Biochemist: A histidine on a loop of our target, an Acetobacteraceae acetyltransferase, sits against aromatic rings of the starting antibody Fv.

The target sequence is: MTDAEILGAQAPKHAVIYRDGDAVGMLLPITTSVWEVHCGAASAMRGKAALAAFRRLLSEFWFDHPEVQELIGVMKSEHLCARYNAARLGFERVNTSPIAWPDGTVRETADYRMKRP

The starting Fv is: VH: QVQLLESGGKLVKPGGSLRLSCAASGFTFSDYLMIWIRQAPGKGLEWISYIYWFGDDPIYADSLMGRFTISRDNAKNSLYLQMNSLRTEDTAVYYCARFNLLTSSSGRVTLALDHWGQGTLVTVSS VL: DIVMTQSPLSLPVTPGEPASISCRSSQSVVDRSGNTFLEWYLQKPGQSPQLLIYLVSNRFSGVPDRFSGSGSGTDFTLKISRVEAEDAGVYYCMQRSYDSLTFGGGTKVEIK

In silico complex, binder last:
Amino acid sequence: MTDAEILGAQAPKHAVIYRDGDAVGMLLPITTSVWEVHCGAASAMRGKAALAAFRRLLSEFWFDHPEVQELIGVMKSEHLCARYNAARLGFERVNTSPIAWPDGTVRETADYRMKRP
Amino acid sequence: QVQLLESGGKLVKPGGSLRLSCAASGFTFSDYLMIWIRQAPGKGLEWISYIYWFGDDPIYADSLMGRFTISRDNAKNSLYLQMNSLRTEDTAVYYCARFNLLTSSSGRVTLALDHWGQGTLVTVSS
Amino acid sequence: DIVMTQSPLSLPVTPGEPASISCRSSQSVVDRSGNTFLEWYLQKPGQSPQLLIYLVSNRFSGVPDRFSGSGSGTDFTLKISRVEAEDAGVYYCMQRSYDSLTFGGGTKVEIK
């Protein structure tokens, strides 16, 4: 599967992409110190394997970008392994709300923050 | 206090070139995305181009592709717009602005244009 | 390309009365993260634009509480509960994506 298929969208300009097997992390620069993160994995990738892959991706990101101090993230319910394991990755949930999406569905969406470890 | 000051606007003939500058002060310029936006007389706002702090591969509005070049010099706290092959429809006030990170009460974040310069007038006329 | 359409184009208002400005997008402006980067700017006569509202409904620092924003999907509204003389000017909505911006055409608020 391509990165876009796993993420569900084409990457914007200046997105930094990390891949570990069928797991993809997309990091978007917002300010020098605050970046936005989007994660996805192919449906065959299971919970512990996905968590381990995302930990490796984030560890690589933190090493590559010593200036970044905080990640912001939003996770949809269909990204099950990332959403249910956000706390284990070091994210703190700061908001949860139903969001009306362009396809006409309403989905629970959670806002997450992670400070540099 | 944050300040942005555009300069370099003047009268030029069609087909000419002009470079605009935006001098920044009161904030760490090298931490911020910067943008050029123009407004033709009696018309609305039209974005031109924005540029990340690292300066590479800026983003341009499709309608202006190829004629204008945004750049920045972080050591001089300055943003630039090089305009080539000018046309009468490029007559406008040109603004620089910065994107700043804003957080809502619920913790959502955005980049918004919280400071704009006063603008510099470019007139393209025979 | 997303088109942002404002109405009315001109809005004469008696001081102390409410005003309402509509902004419609040609397609949903909700991004992949569920954010609606919809902003309102005011350009007073002879001045540069200034930020009023971000994320649909959040007032920027120093903006009076008579200004409120609302909406979702494709339909957005800026309301002024009691218009004052200093509220005169042109109001612009703007949507932002990671790669581009689109301003509405503007609504000129005039004090009668």

Structural biologist: All structures and binding outcomes here are computed, not measured. Numbering is sequential along each chain. Antibody residues are labelled heavy or light; the rest are the target's. Each mutant is built on and compared with the reference, the best design so far.

Biochemist: Heavy S30, heavy D56 and light D31 only graze T32, H14 and W101, respectively. Does a mutant with heavy S30A, heavy D56E and light D31T bind better or worse?

Structural biologist: Far worse, by prediction. It has no reliable placement on the target, and such faint original contacts don't explain why.

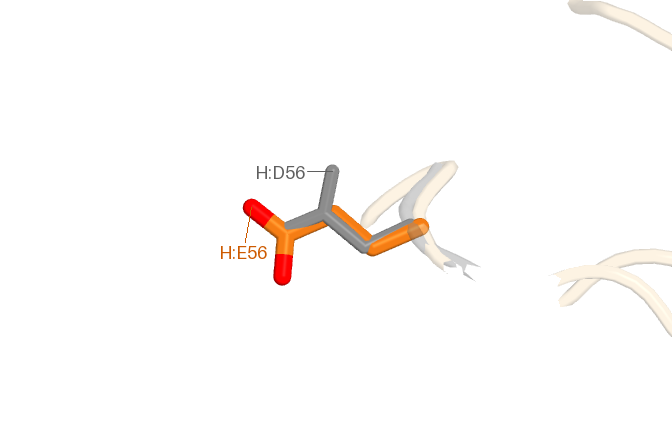
Heavy D56E is shown with the old side chain gray and the new orange; target residues, otherwise blue, are too distant to appear. Here and below, any dashes link polar atoms that lie close in one sampled model; the text goes by what most predictions agree on, which may be fewer bonds.

Biochemist: Say we engineer heavy Y52Q, heavy P58W and light G34V. Heavy Y52 lies against H14 and P29, heavy P58 makes a backbone hydrogen bond to K13, and light G34 skims I99 and W101. Gain, loss, or no real change?

Structural biologist: A large predicted loss. No convincing complex emerges. Removing the tyrosine ring or adding bulk at either other position could be responsible.

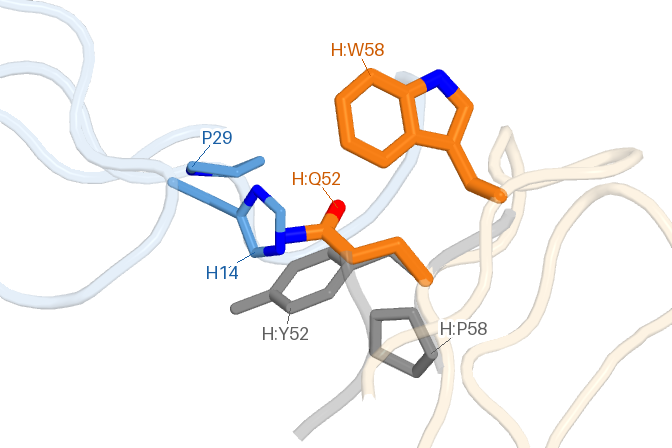
Heavy Y52Q and P58W are overlaid on the earlier pose, beside target H14 and P29.

Biochemist: In CDR-L1, light R32 hydrogen-bonds to the Q10 backbone and touches P12 and H38. Does light R32F gain or lose affinity?

Structural biologist: It gains predicted affinity and becomes the reference. The ring gives up the hydrogen bond, keeps P12 and H38, and adds A9, M26 and L28. This largely nonpolar patch probably suits an aromatic ring better than a charge.

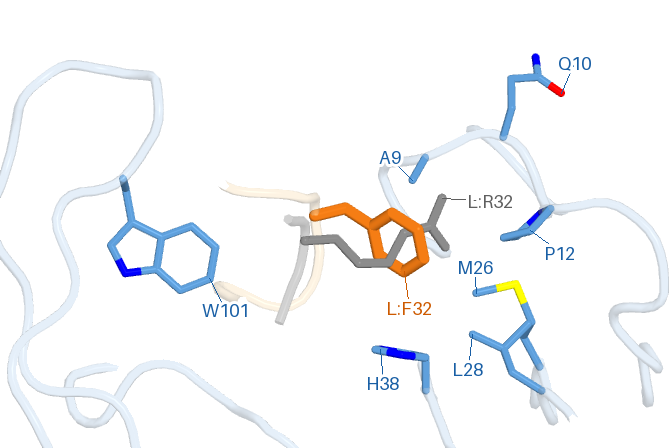
Light R32F appears with target A9, Q10, P12, M26, L28 and H38.

Biochemist: Heavy F54, in CDR-H2, rests against H14. Should I prioritize heavy F54L?

Structural biologist: No, predicted binding falls sharply. The mutant cannot be placed with confidence. Leucine is still hydrophobic, so the histidine seems to need a flat aromatic partner here.

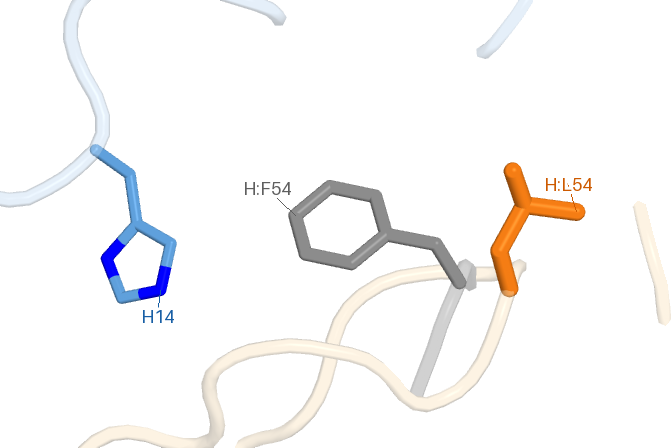
Heavy F54L is drawn beside target H14.

Biochemist: Heavy Y52 contacts H14 and P29, light S33 hydrogen-bonds to E36 and H38, and light Y98 touches P12 and L28 while hydrogen-bonding to E36. Which way would heavy Y52W, light S33Y and light Y98F move binding?

Structural biologist: Downward, in the predictions. Heavy W52 keeps only H14, light Y33 trades its hydrogen bonds for packing against M26 and H38, and light F98 has no lasting contact. Light F32 also loses P12, M26 and H38, perhaps crowded by its larger neighbour, though no mutation is isolated.

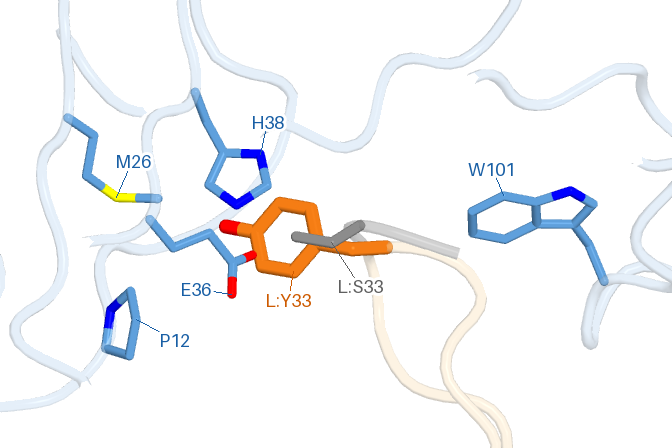
Light S33Y appears with target P12, M26, E36, H38 and W101.

Biochemist: Heavy D31 hydrogen-bonds to T32. In CDR-H3, heavy S106 has a backbone hydrogen bond to N95, and heavy R108 lies across V74 and I99, salt-bridging D111. Is binding better or worse with heavy D31P, S106R and R108L?

Structural biologist: Worse; expected binding drops steeply. Heavy P31 still touches T32, heavy R106 merely brushes V94 and N95, and heavy L108 meets N95 and D111. Losing the salt bridge and hydrogen bonds together is the likely cost.

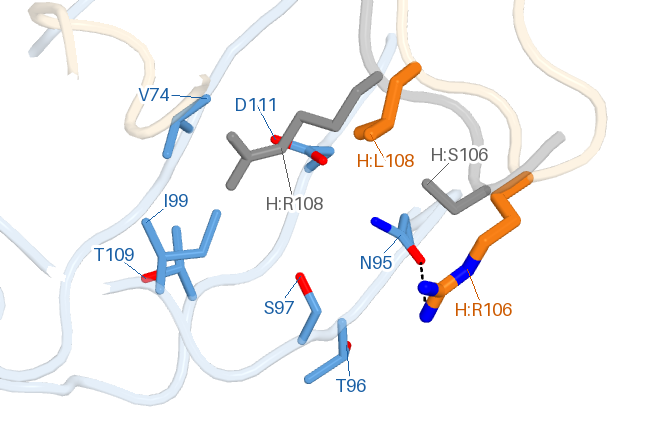
Heavy R108L and S106R appear with target V74, N95, S97, I99 and D111.

Biochemist: Heavy L33 grazes I30, heavy D56 grazes H14, and light S33 bonds to E36 and H38. Suppose we introduce heavy L33Q, heavy D56F and light S33T. Gain or loss?

Structural biologist: No real change is predicted, so the reference stays. The glutamine hydrogen-bonds to the I30 backbone and the phenylalanine meets H14, while the threonine touches H38 without serine's hydrogen bonds. These effects may cancel.

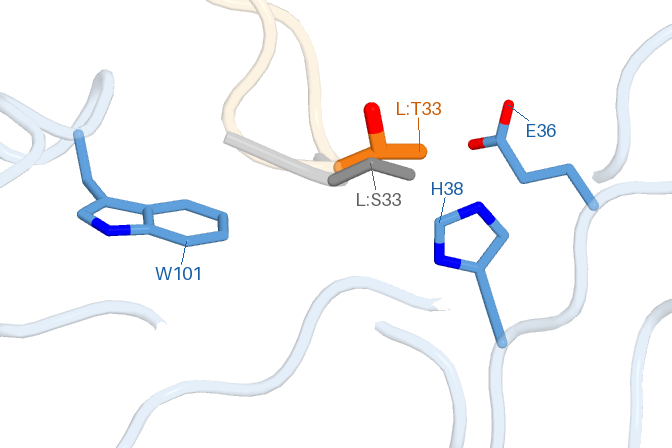
Light S33T is shown with target E36, H38 and W101.

Biochemist: Heavy N100 and light F37 have no persistent target contacts, whereas light Y98, in CDR-L3, engages P12, L28 and E36. Does combining heavy N100L, light F37K and light Y98D gain or lose affinity?

Structural biologist: Neither; computed affinity is about the same, and they aren't kept. None of the new residues steadily touches the target. The tyrosine's contacts look dispensable, unless the other mutations compensate.

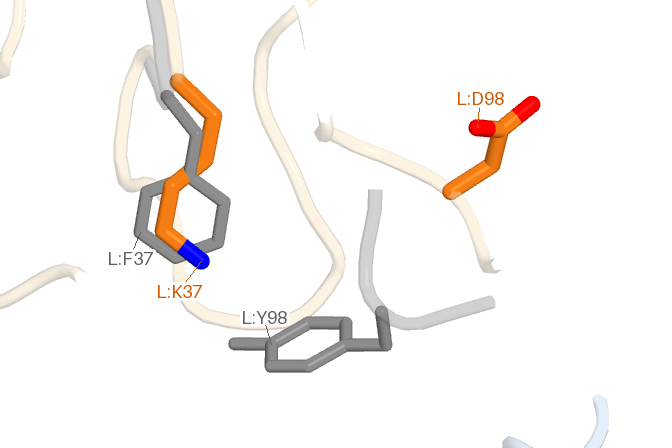
Light Y98D and F37K are shown with the old binder overlaid on the new pose and no target residue within range.

Biochemist: Should I prioritize heavy I59L with light G34K and Y98F? Heavy I59 leans on K13, light G34 skims I99 and W101, and light Y98 has those same contacts.

Structural biologist: No, modelled binding falls. The leucine keeps K13, the lysine approaches the similarly charged K76, light F98 disengages, and light S33 loses its E36 bond. Repulsion may contribute; lost tyrosine contacts alone are a weak explanation, given the light Y98D mutant.

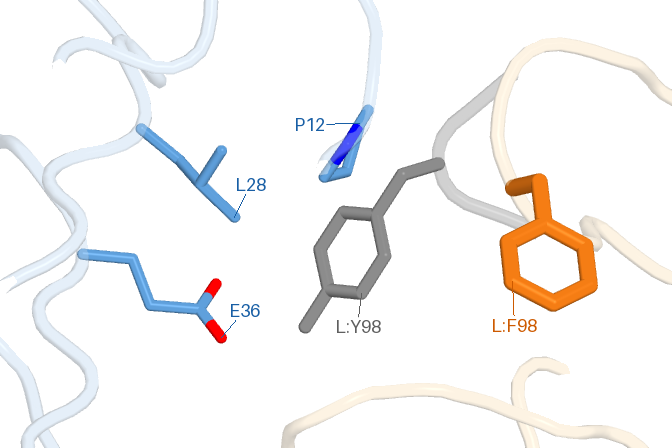
Light Y98F appears with target P12, L28 and E36.

Biochemist: Light F32 nestles among A9, P12, M26, L28 and H38. In what direction, if any, would light F32W move binding?

Structural biologist: Downward, as modelled. Tryptophan keeps A9, M26 and H38 but misses P12 and L28, and light D99 also loses P12. The larger ring apparently seats less well in this version of the antibody.

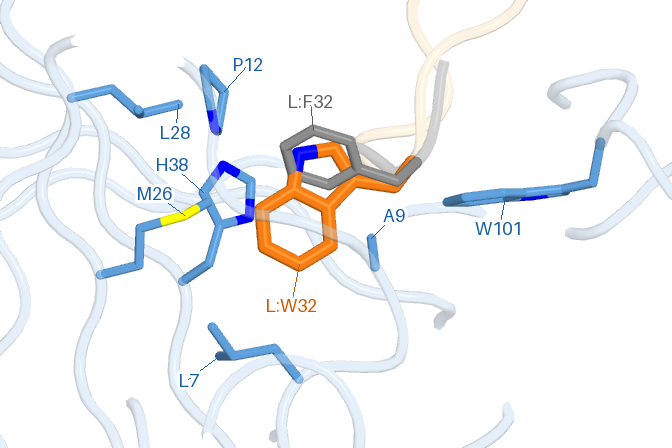
Light F32W is drawn among target L7, A9, P12, M26, L28 and H38.

Biochemist: Heavy D31 bonds to T32, heavy I59 touches K13, and heavy S106 bonds to N95. Would a mutant with heavy D31E, I59Y and S106P bind better or worse?

Structural biologist: Better; predicted binding improves, and all three join light R32F in the reference. Heavy Y59 spans K13 and H14, heavy P106 rests on V94, and heavy E31 touches T32 without the hydrogen bond. Heavy S105 now bonds to N95. Broader packing may outweigh contacts lost elsewhere, but the credit can't be divided.

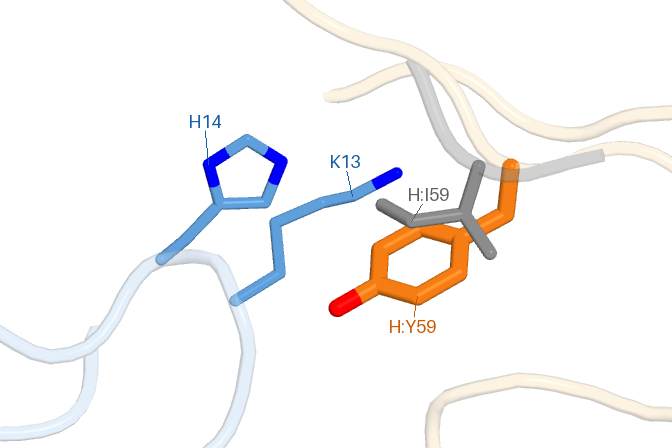
Heavy I59Y is shown beside target K13 and H14.

Biochemist: Heavy V109 now only brushes I30 and I72. Say we make heavy V109R: gain, loss, or no change?

Structural biologist: A predicted loss. The arginine forms a salt bridge with E70 but sits near the positive R113, and heavy S105 loses its N95 bond. Repulsion and loop rearrangement plausibly cost more than the bridge returns.

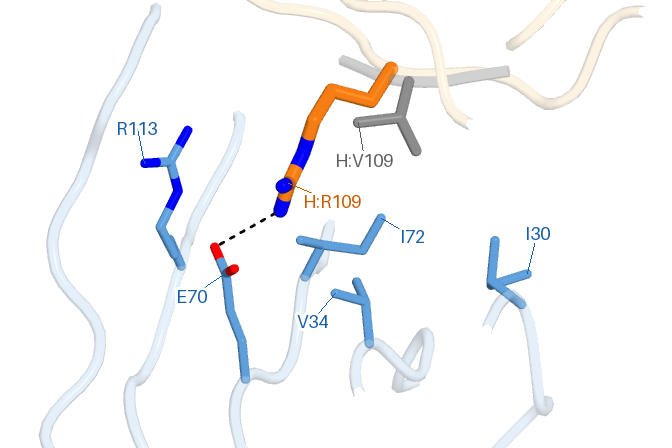
Heavy V109R appears with target I30, V34, E70, I72 and R113.

Biochemist: Light F32 currently touches P12, M26 and H38; heavy N100 and light F37 still lack steady target contacts. Does heavy N100L with light F32W and F37L gain or lose affinity?

Structural biologist: It gains computed affinity and becomes the reference. Light W32 covers L7, A9, P12, M26, L28 and H38, and heavy R108 adds a hydrogen bond to S97. Neither leucine engages the target. Since tryptophan alone fares worse in the earlier background, the leucines or the intervening heavy mutations may help seat it.

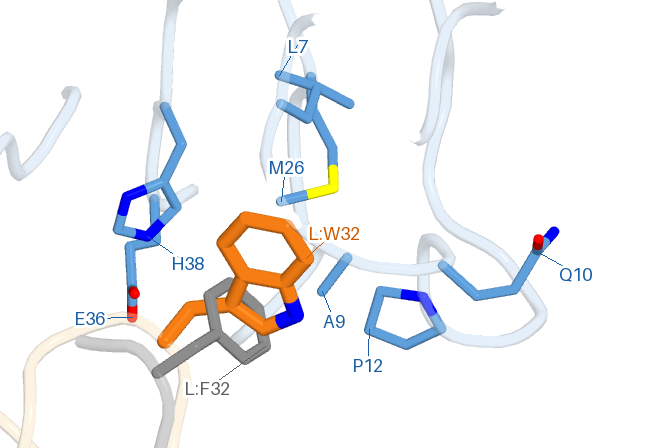
Light F32W appears with target L7, A9, P12, M26, E36 and H38.

Biochemist: Heavy P58 has its backbone hydrogen bond to K13. Should I prioritize heavy P58N?

Structural biologist: No, binding is expected to fall. The asparagine makes no stable contact, heavy D57 loses its backbone bond and packing with K13, and heavy F54 leaves H14. Proline probably holds CDR-H2 in shape.

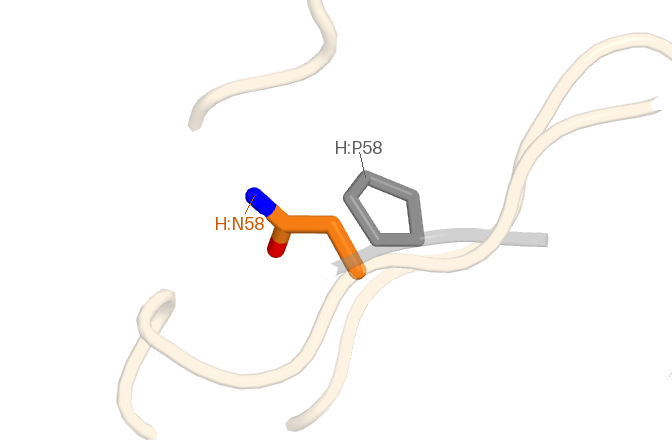
Heavy P58N is shown with no target residue near enough to draw.

Biochemist: Heavy L33, in CDR-H1, just reaches I30. Which way would heavy L33I move binding?

Structural biologist: Neither way; predicted binding stays put, as does the reference. Isoleucine grazes I30 too, so the altered branching probably matters little.

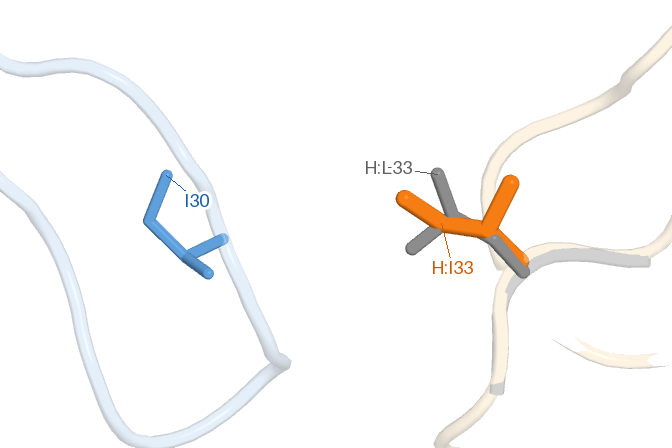
Heavy L33I is drawn beside target I30.

Biochemist: Which design comes out best overall?

Structural biologist: The one carrying heavy D31E, I59Y, N100L and S106P with light R32W and F37L. It is predicted to bind far better than the start, through a confidently modelled interface.

Its sequence is: VH: QVQLLESGGKLVKPGGSLRLSCAASGFTFSEYLMIWIRQAPGKGLEWISYIYWFGDDPYYADSLMGRFTISRDNAKNSLYLQMNSLRTEDTAVYYCARFLLLTSSPGRVTLALDHWGQGTLVTVSS VL: DIVMTQSPLSLPVTPGEPASISCRSSQSVVDWSGNTLLEWYLQKPGQSPQLLIYLVSNRFSGVPDRFSGSGSGTDFTLKISRVEAEDAGVYYCMQRSYDSLTFGGGTKVEIK

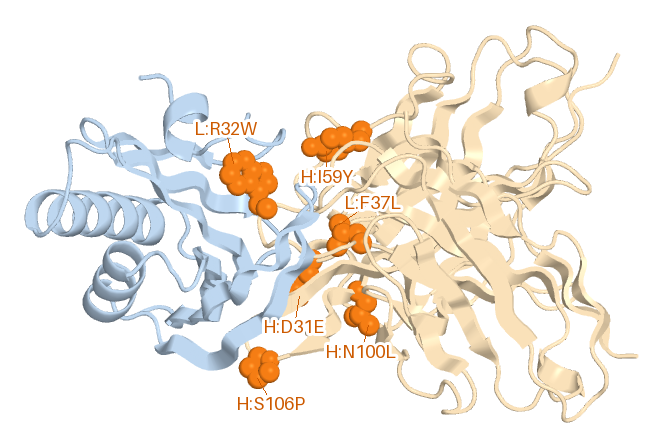
The final complex shows the target in pale blue, the binder in pale orange, and side chains differing from the start as orange spheres.

Biochemist: So what does this target want from a binder?

Structural biologist: The predictions favor aromatic rings along K13, H14 and P29 to T32, supplied by heavy Y52, W53, F54 and Y59, with proline at heavy 58. Of these, only heavy F54 and P58 have support from single mutations. The nonpolar patch around M26 and L28 prefers an aromatic at light 32: phenylalanine, or tryptophan in the right surroundings. Less directly, the evidence favors arginine at heavy 108 against D111 and a small polar residue at light 33 near E36.

The predictions disfavor trading the heavy 54 ring for leucine, loosening CDR-H2, and placing positive charge near R113 or, less certainly, K76. They also favor judging a bulky ring together with its neighbours, since its fit can change with the rest of the antibody.